# Tuning an antibody Fv against a fungal TUDOR domain protein

The target was the hypervirulence associated protein TUDOR domain-containing protein from Dikarya, or possibly one domain of it.

Target sequence: MCDNKVTDKHENVINPGDYVGTKIRGGMHEGHVEEIIMDQKRAEEVAVKNPPKVRFKNKNGKMVAHNPSTLEINDTQ

Starting Fv, numbered sequentially along each chain: VH: QVQLQESGPGLVKPSQTLSLTCSFSGFSLTTPRTNVGWIRQPSGKGLEWLAHIYSNDKIYYNPSLKSRLTISKDTSKNQVSLKITSVTAADTAVYFCARGQGSLLTSESWGQGTLVTVSS VL: DIQMTQSTSSLSASVGDRVTITCRASQSIDSGLNWYQQKPGKAVKLLIYWRNYLQSGVPSRFSGSGSGTDYTLTISSLQQEDFATYFCQQLRDLPPTFGQGTKLEIK

In silico complex, binder last:
């Protein structure tokens, strides 16, 4: 329940499957949360640094990962 | 703690309007990112999603049924209502309401269902 | 609409068996899939959401897996209370369609 809880920039709890987004240089990364990465072992398996990270497939099909606090949940998707 | 209960007419004649009410407790439809929706199941058949309404008043309908469906909420009474116009025998089903949270149309908590039969 | 197909409508098994139930989507759904349990006279119960996340209060013998169009629900050691009908649901597109169900029966 609380052990794998992370929040977006507005302190809303992020769950797998939520639609999230963040601005990047030249555009936006957005998509459905695939995985919330909480530990170092899993982070190494998927080549991300400094958990916790929120991993999702962007609209271009590429897997990306971001700090939870940089994301904004969008309920309209 | 979360509980939902459907109520409906039991029997409806063809061409009439079917009205259903979902009464719930243990949550409020004023809580951000909360939704209540309706799913039906004809006897011995699969589940069919109908509609849902969010705490922010956003509404989604099954496109194949949209012209006959109206969903509404009364947040002060903890109720959500569904109307289906011009019913036929194909609308005979058990009707469930369910609560979801977040971006997904996941139905986390369900009522026990209420049978509605459309018959002459 | 995305069609969800559960190729097995009925499955017989014994307590203690490992059981798998499959679900196939008519197009890729990118992990956007739930599993539900239905017993006669009871509220439908969410078991697994977003392919492999276990809903709170659901026993750990239930698990989900899959990718693309092909998904499975696994019960690692069947218990008496697990005899029920199981449905998948896709979450990718509106309407969020369900499979027709797989009834798990006592052998």

All structures and binding effects described here were predicted by computation, and none was measured.

## The VH loops and VL CDR3

The first step changed VH Arg33 to Gly and VH Tyr54 to Arg. The original arginine formed salt bridges with target Asp18 and Asp75 and lay against Ile73, while the tyrosine had no lasting contact. With these mutations, the Fv was predicted to grip the target far worse. No reliable bound structure emerged, perhaps because glycine left those target residues without a partner, although either mutation could have contributed. The starting design remained the template.

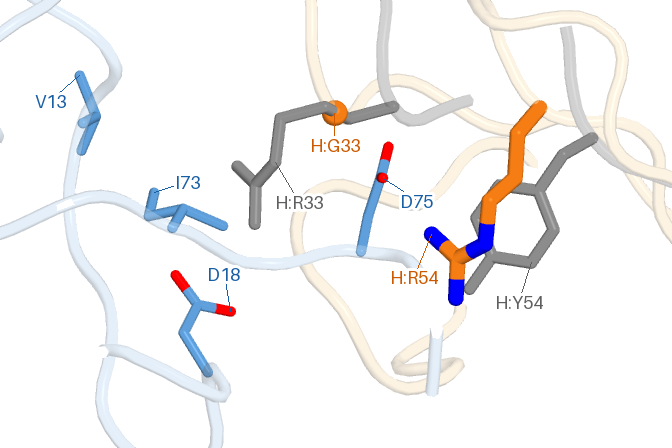
VH Arg33 to Gly and VH Tyr54 to Arg, with old side chains in gray, new ones in orange, and target Val13, Asp18, Ile73 and Asp75 in blue. These views use one predicted model apiece and draw its polar contacts as dashes; the text counts only contacts that most of the models share.

The next step paired VH Tyr54 to Arg with VL Asp93 to Ser. Neither old residue touched the target consistently. The computed verdict was beneficial. VH Arg54 just reached target Asp75, while VL Ser93 made no stable contact. Both mutations made the Fv more positive, which may have suited this acidic site, but their effects could not be separated. Both entered the template.

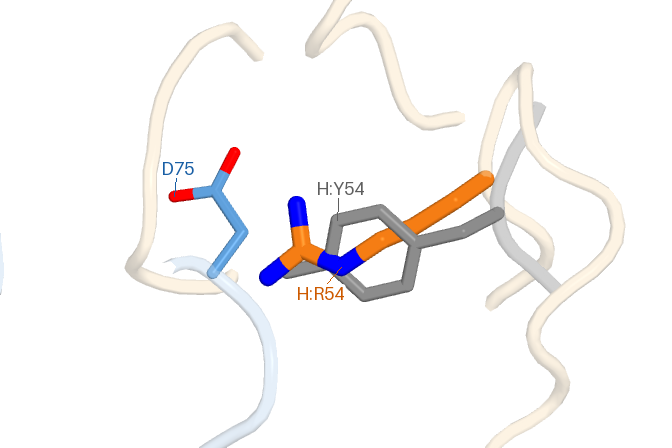
VH Tyr54 to Arg, shown with target Asp75.

VL Leu94 to Ile altered a CDR3 residue with no regular partner on the target. The mutation was binding-neutral in the prediction. Isoleucine found no partner either, so moving the branch of this hydrophobic side chain probably mattered little. The template kept leucine.

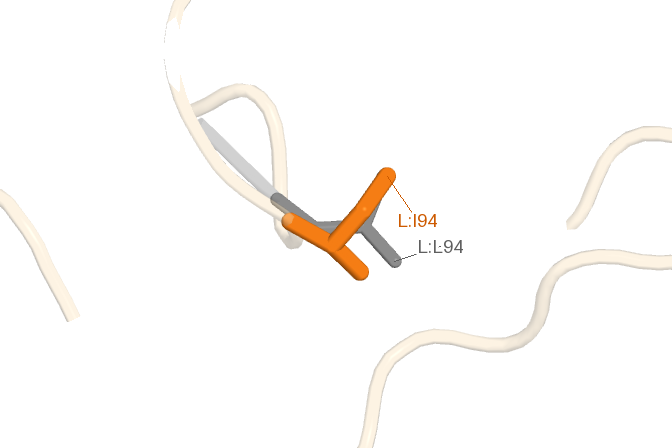
VL Leu94 to Ile, with no target residue near enough to draw.

VH Arg33 to Gly was then made alone. In the template, the arginine paired with target Asp18 and Asp75, rested on Ile73 and hydrogen-bonded to the Val13 backbone. The predicted outcome was a large loss of affinity, and the complex could not be modelled with confidence. Glycine has no side chain and makes loops more flexible, so the position appeared to need a substantial group against the target. The mutation was dropped.

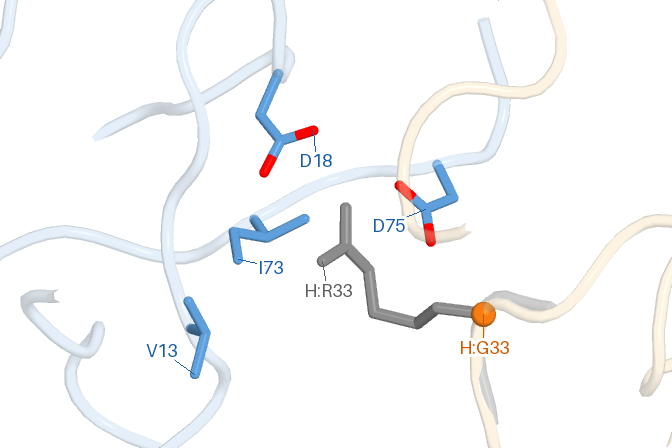
VH Arg33 to Gly, laid onto the template's pose beside target Val13, Asp18, Ile73 and Asp75.

## VL CDR1 and the CDR2 loops

VL Trp50 to Leu replaced a ring that covered target Pro16, Gly17, His32 and Glu34 and hydrogen-bonded to the Val33 backbone. Once leucine was introduced, the modelled interaction weakened sharply, leaving no trustworthy binding arrangement. Hydrophobicity alone seemed insufficient: a branched side chain cannot offer the flat face that an aromatic ring lays over proline and glycine. Tryptophan stayed.

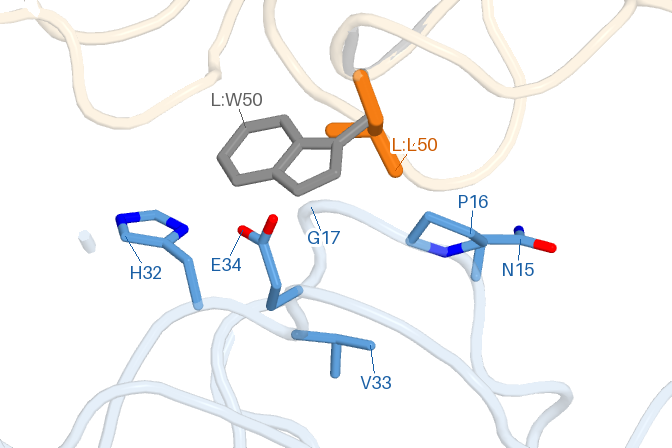
VL Trp50 to Leu, superimposed on the template's pose with target Pro16, Gly17, His32, Val33 and Glu34.

VL Asp30 to Glu lengthened a CDR1 side chain that formed a salt bridge with target Lys57. The variant's predicted grip neither tightened nor loosened appreciably. Glutamate only grazed target Lys57 and Glu34, suggesting that the original bridge contributed little, as is common for charge pairs exposed to water. The template was unchanged.

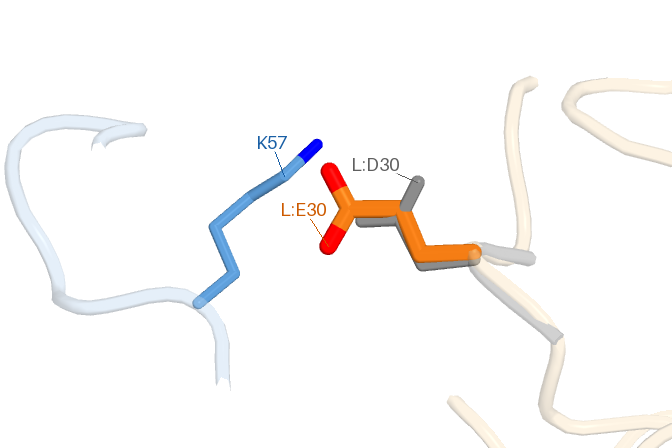
VL Asp30 to Glu, shown with target Lys57.

The following step combined VH Arg54 to Gly with VL Tyr53 to Phe. The arginine brushed target Asp75, and the tyrosine sat against target Pro16 while hydrogen-bonding to the Ile36 backbone. With this pair, the Fv was expected to grip the target worse.

VH Gly54 made no stable contact. VL Phe53 still met Pro16 but, lacking the hydroxyl, lost the backbone bond. Hydrogen bonds also disappeared from VH Ser103 to target Asp18 and Asp75, and from VL Ser31 to target Glu34. The thinner polar network plausibly explained the decline, though neither mutation could be singled out. Neither was kept.

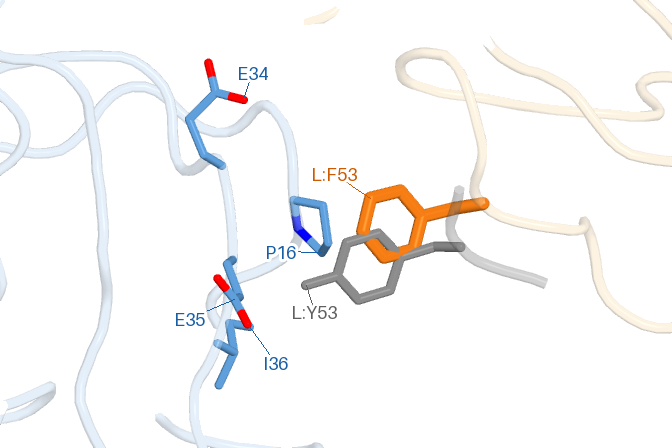
VL Tyr53 to Phe, shown with target Pro16, Glu34, Glu35 and Ile36.

VL Gly32 to Ala added a methyl group at a CDR1 position without persistent target contact. The predicted verdict was beneficial. Alanine did not engage the target either, so direct contact did not explain the gain. Elsewhere, VH Ser103 settled against target Tyr19 and VL Trp50 against target Val33, while VL Tyr53 lost its bond to target Ile36. Alanine may have stiffened the loop or nudged its neighbours, and it joined the template.

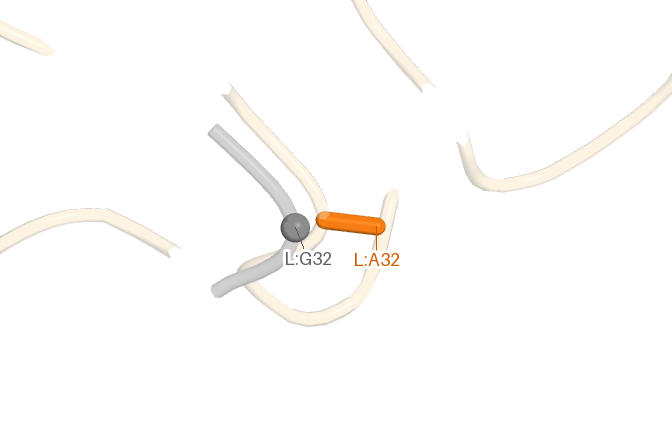
VL Gly32 to Ala, with no target residue close enough to appear.

## VH CDR1 and CDR3 around target Asp18 and Asp75

VH Arg33 to Trp exchanged a positive charge for a broad ring. The arginine was still bridging target Asp18 and Asp75 and leaning on Ile73. This mutation was a predicted gain for binding, and it was carried forward.

Tryptophan spread across target Asn12, Ile73, Asn74 and Asp75. Target Asp75 also gained salt bridges with VH Arg54 and VH Lys58 and a hydrogen bond with VH Tyr60, although VH Ser103 gave up some contacts with target Asp18, Tyr19 and Asp75. The likely advantage was a division of labour, in which the ring supplied packing while VH CDR2 took over the charge pairing.

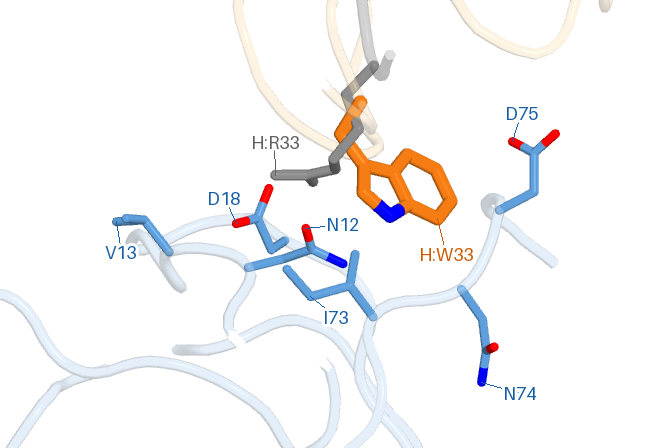
VH Arg33 to Trp, shown with target Asn12, Val13, Asp18, Ile73, Asn74 and Asp75.

In CDR3, VH Gly102 to Arg came together with VH Leu104 to Asn. The glycine skimmed target Asp18, and the leucine lay over target Gly17 and His32. The predicted outcome was a steep loss of affinity.

VH Arg102 made only glancing contact with target Asn15, Pro16 and Asp18, while VH Asn104 hydrogen-bonded to the Gly17 backbone. VH Lys58 and VH Tyr60 shifted from target Asp75 to the Thr76 backbone, VH Asn56 picked up Asp75, and VH Ser103 lost its bond to target Asp18. The new hydrogen bonds apparently could not repay the lost packing and charge pairing, but the cost could not be assigned to one mutation. Both were discarded.

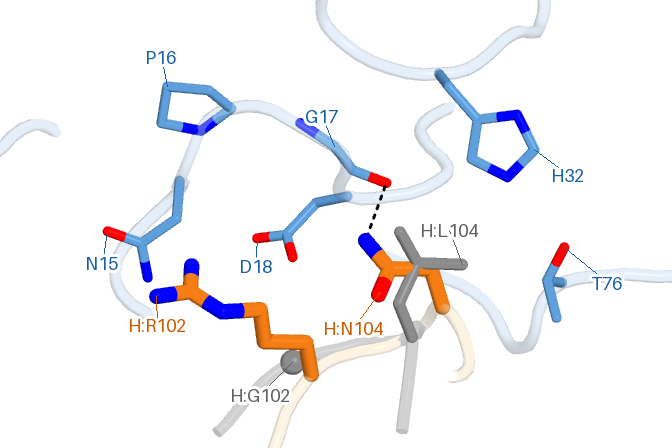
VH Gly102 to Arg and VH Leu104 to Asn, shown with target Asn15, Pro16, Gly17, Asp18, His32 and Thr76.

## The patch around target Gly17 and Glu34

VL Arg51 to Gln removed the charge from a CDR2 residue that formed a salt bridge with target Glu34. Once glutamine was introduced, the computed interaction weakened. The new side chain held no lasting contact, presumably because it had neither the reach nor the charge to engage the carboxylate. The template retained arginine.

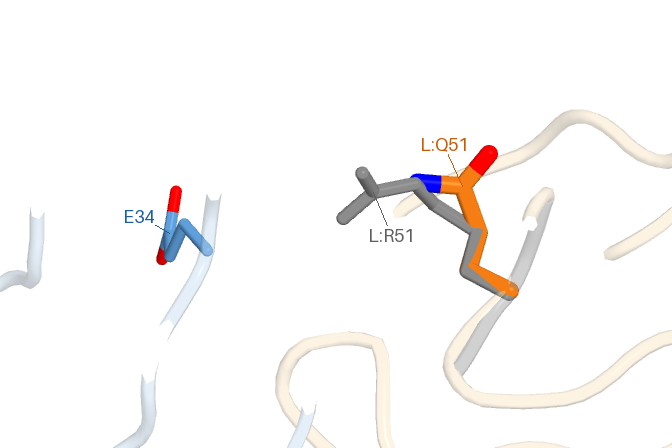
VL Arg51 to Gln, shown with target Glu34.

VL Trp50 to Phe reduced the ring that lay on target Pro16, Gly17 and His32 and, in this template, hydrogen-bonded to Glu34. The modelled grip became neither noticeably tighter nor looser. Phenylalanine lost the hydrogen bond but fitted against all four residues. Set beside the leucine result, this suggested that the aromatic face mattered more than the bond. The template kept tryptophan.

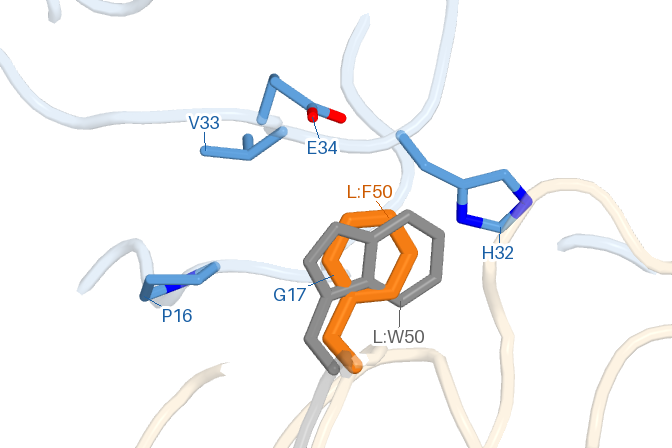
VL Trp50 to Phe, shown with target Pro16, Gly17, His32, Val33 and Glu34.

VL Trp50 to Phe was next combined with VH Gly102 to Tyr, replacing both the ring over target Pro16, Gly17 and His32 and the glycine that lightly touched target Asp18. With both mutations, the Fv was predicted to grip far worse, and no dependable complex was obtained. Because phenylalanine alone had been tolerated, the tyrosine was the probable cause, by itself or in combination. VH CDR3 may have needed glycine's small size or backbone freedom. The pair was set aside.

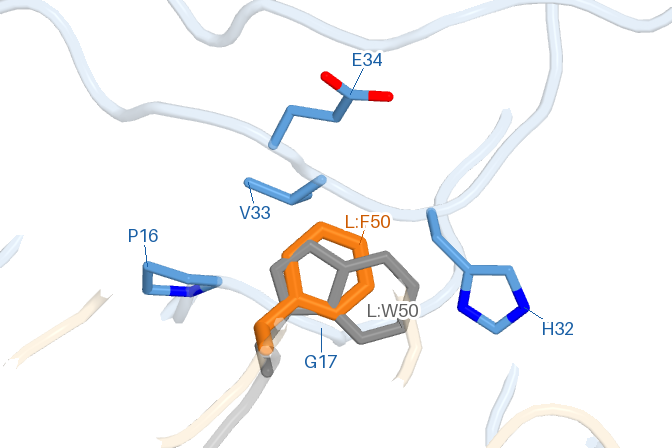
VL Trp50 to Phe from the paired mutations, beside target Pro16, Gly17, His32, Val33 and Glu34.

Another step changed VH Leu104 to Gly and VL Leu91 to Gln. The VH leucine covered target Gly17 and His32, whereas the VL leucine had no consistent target contact. The computed verdict was strongly detrimental.

VH Gly104 merely brushed target Asp18, and VL Gln91 found no partner. VH Ser103 gained a hydrogen bond to the target Asn74 backbone, but VL Arg51 lost its bridge to target Glu34. Lost hydrophobic packing was a plausible cause, although the glutamine might also have disturbed the Fv internally. Both leucines stayed.

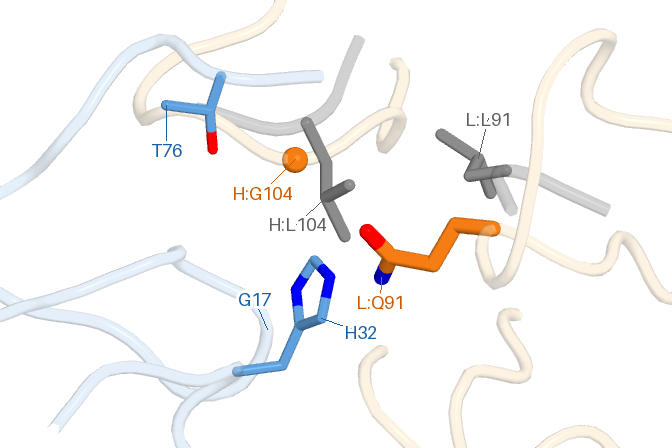
VH Leu104 to Gly and VL Leu91 to Gln, shown with target Gly17, His32 and Thr76.

## VH CDR1 and VL CDR2

VH Trp33 to His put a smaller, more polar ring where tryptophan met target Asn12, Ile73, Asn74 and Asp75. The mutation was predicted to be roughly binding-neutral. Histidine kept the packing on all but Asn74 and hydrogen-bonded to Asp75. VH Lys58 and VH Tyr60 released that aspartate, while VH Arg54 pressed against it and VH Ser103 regained packing on target Asp18 and Tyr19. These exchanges seemed to balance, and the template was left as it was.

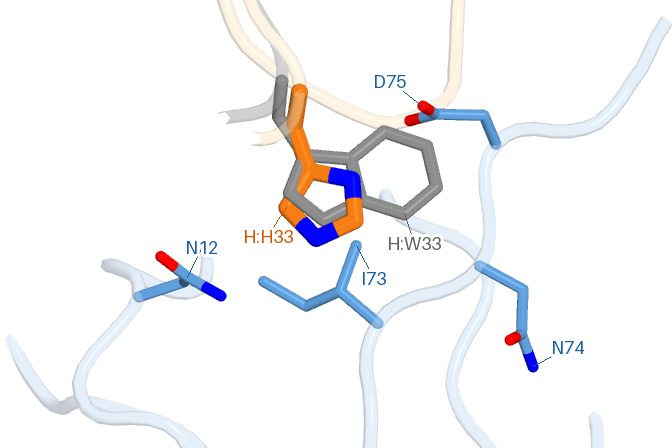
VH Trp33 to His, shown with target Asn12, Ile73, Asn74 and Asp75.

VL Trp50 to Lys placed a flexible, charged chain where the ring covered target Pro16, Gly17 and His32 and bonded to Glu34. The predicted outcome was a major loss of affinity, with no convincing bound arrangement. Although lysine could in principle pair with Glu34, it lacked a flat surface, as leucine had, which again pointed to a need for an aromatic ring. It was not adopted.

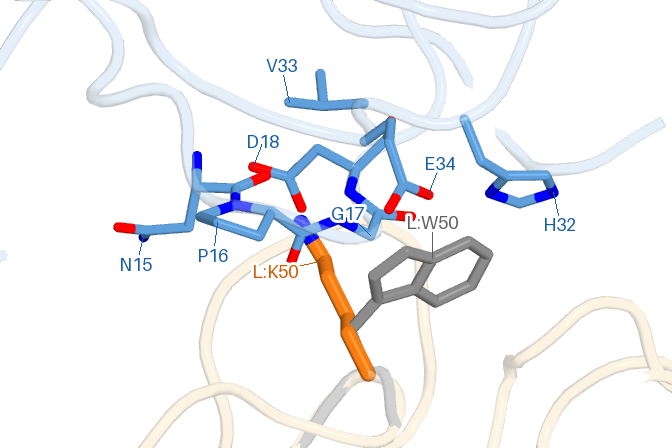
VL Trp50 to Lys, laid onto the template's pose with target Pro16, Gly17, Asp18, His32 and Glu34.

VL Arg51 to Thr substituted a short, neutral side chain for the salt-bridge partner of target Glu34. The variant's predicted grip loosened. Like glutamine, threonine made no stable contact, supporting the inference that a long, positive side chain was useful here. Arginine remained.

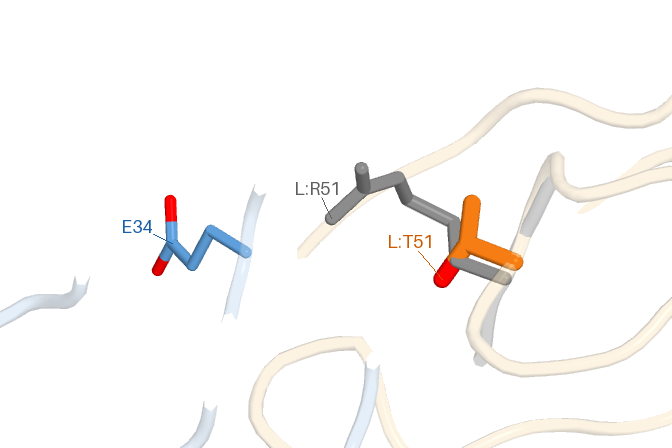
VL Arg51 to Thr, shown with target Glu34.

## The whole interface

The best design carried VH Arg33 to Trp, VH Tyr54 to Arg, VL Gly32 to Ala and VL Asp93 to Ser. It was predicted to bind far better than the starting Fv, with a confidently modelled interface.

Final Fv: VH: QVQLQESGPGLVKPSQTLSLTCSFSGFSLTTPWTNVGWIRQPSGKGLEWLAHIRSNDKIYYNPSLKSRLTISKDTSKNQVSLKITSVTAADTAVYFCARGQGSLLTSESWGQGTLVTVSS VL: DIQMTQSTSSLSASVGDRVTITCRASQSIDSALNWYQQKPGKAVKLLIYWRNYLQSGVPSRFSGSGSGTDYTLTISSLQQEDFATYFCQQLRSLPPTFGQGTKLEIK

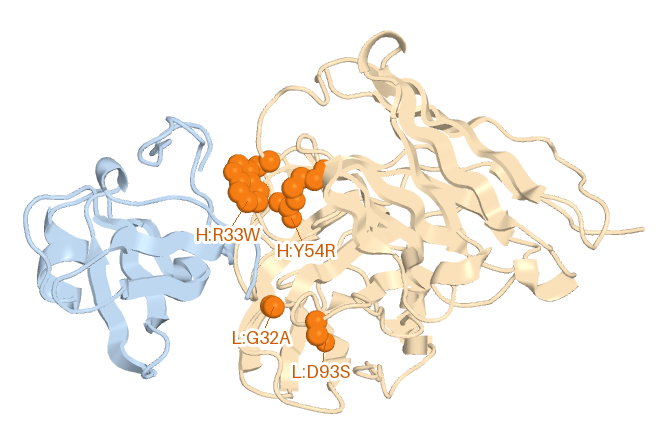
The final complex, with the target in pale blue, the Fv in pale orange and side chains that differ from the start as orange spheres.

The predictions favored a ring on each of two target patches, with positive charge nearby. Over target Pro16, Gly17 and His32, VL position 50 needed an aromatic side chain, Trp or Phe. VL Tyr49, VL Tyr53 and VH Leu104 completed the packing, and VL Arg51 paired with target Glu34.

Against target Asn12 and Ile73 to Asp75, VH position 33 did best with Trp or His. In the best design, VH Arg54, VH Lys58 and VH Tyr60 surrounded target Asp75, while VH Ser103 hydrogen-bonded to target Asp18 and Tyr19. Away from direct contact, Ala was preferred to Gly at VL position 32.

The predictions argued against Gly at VH position 33, Leu or Lys at VL position 50, and shorter, neutral replacements for VL Arg51. On the less certain evidence of paired mutations, they also favored keeping VH Gly102 small and VH Leu104 bulky and hydrophobic.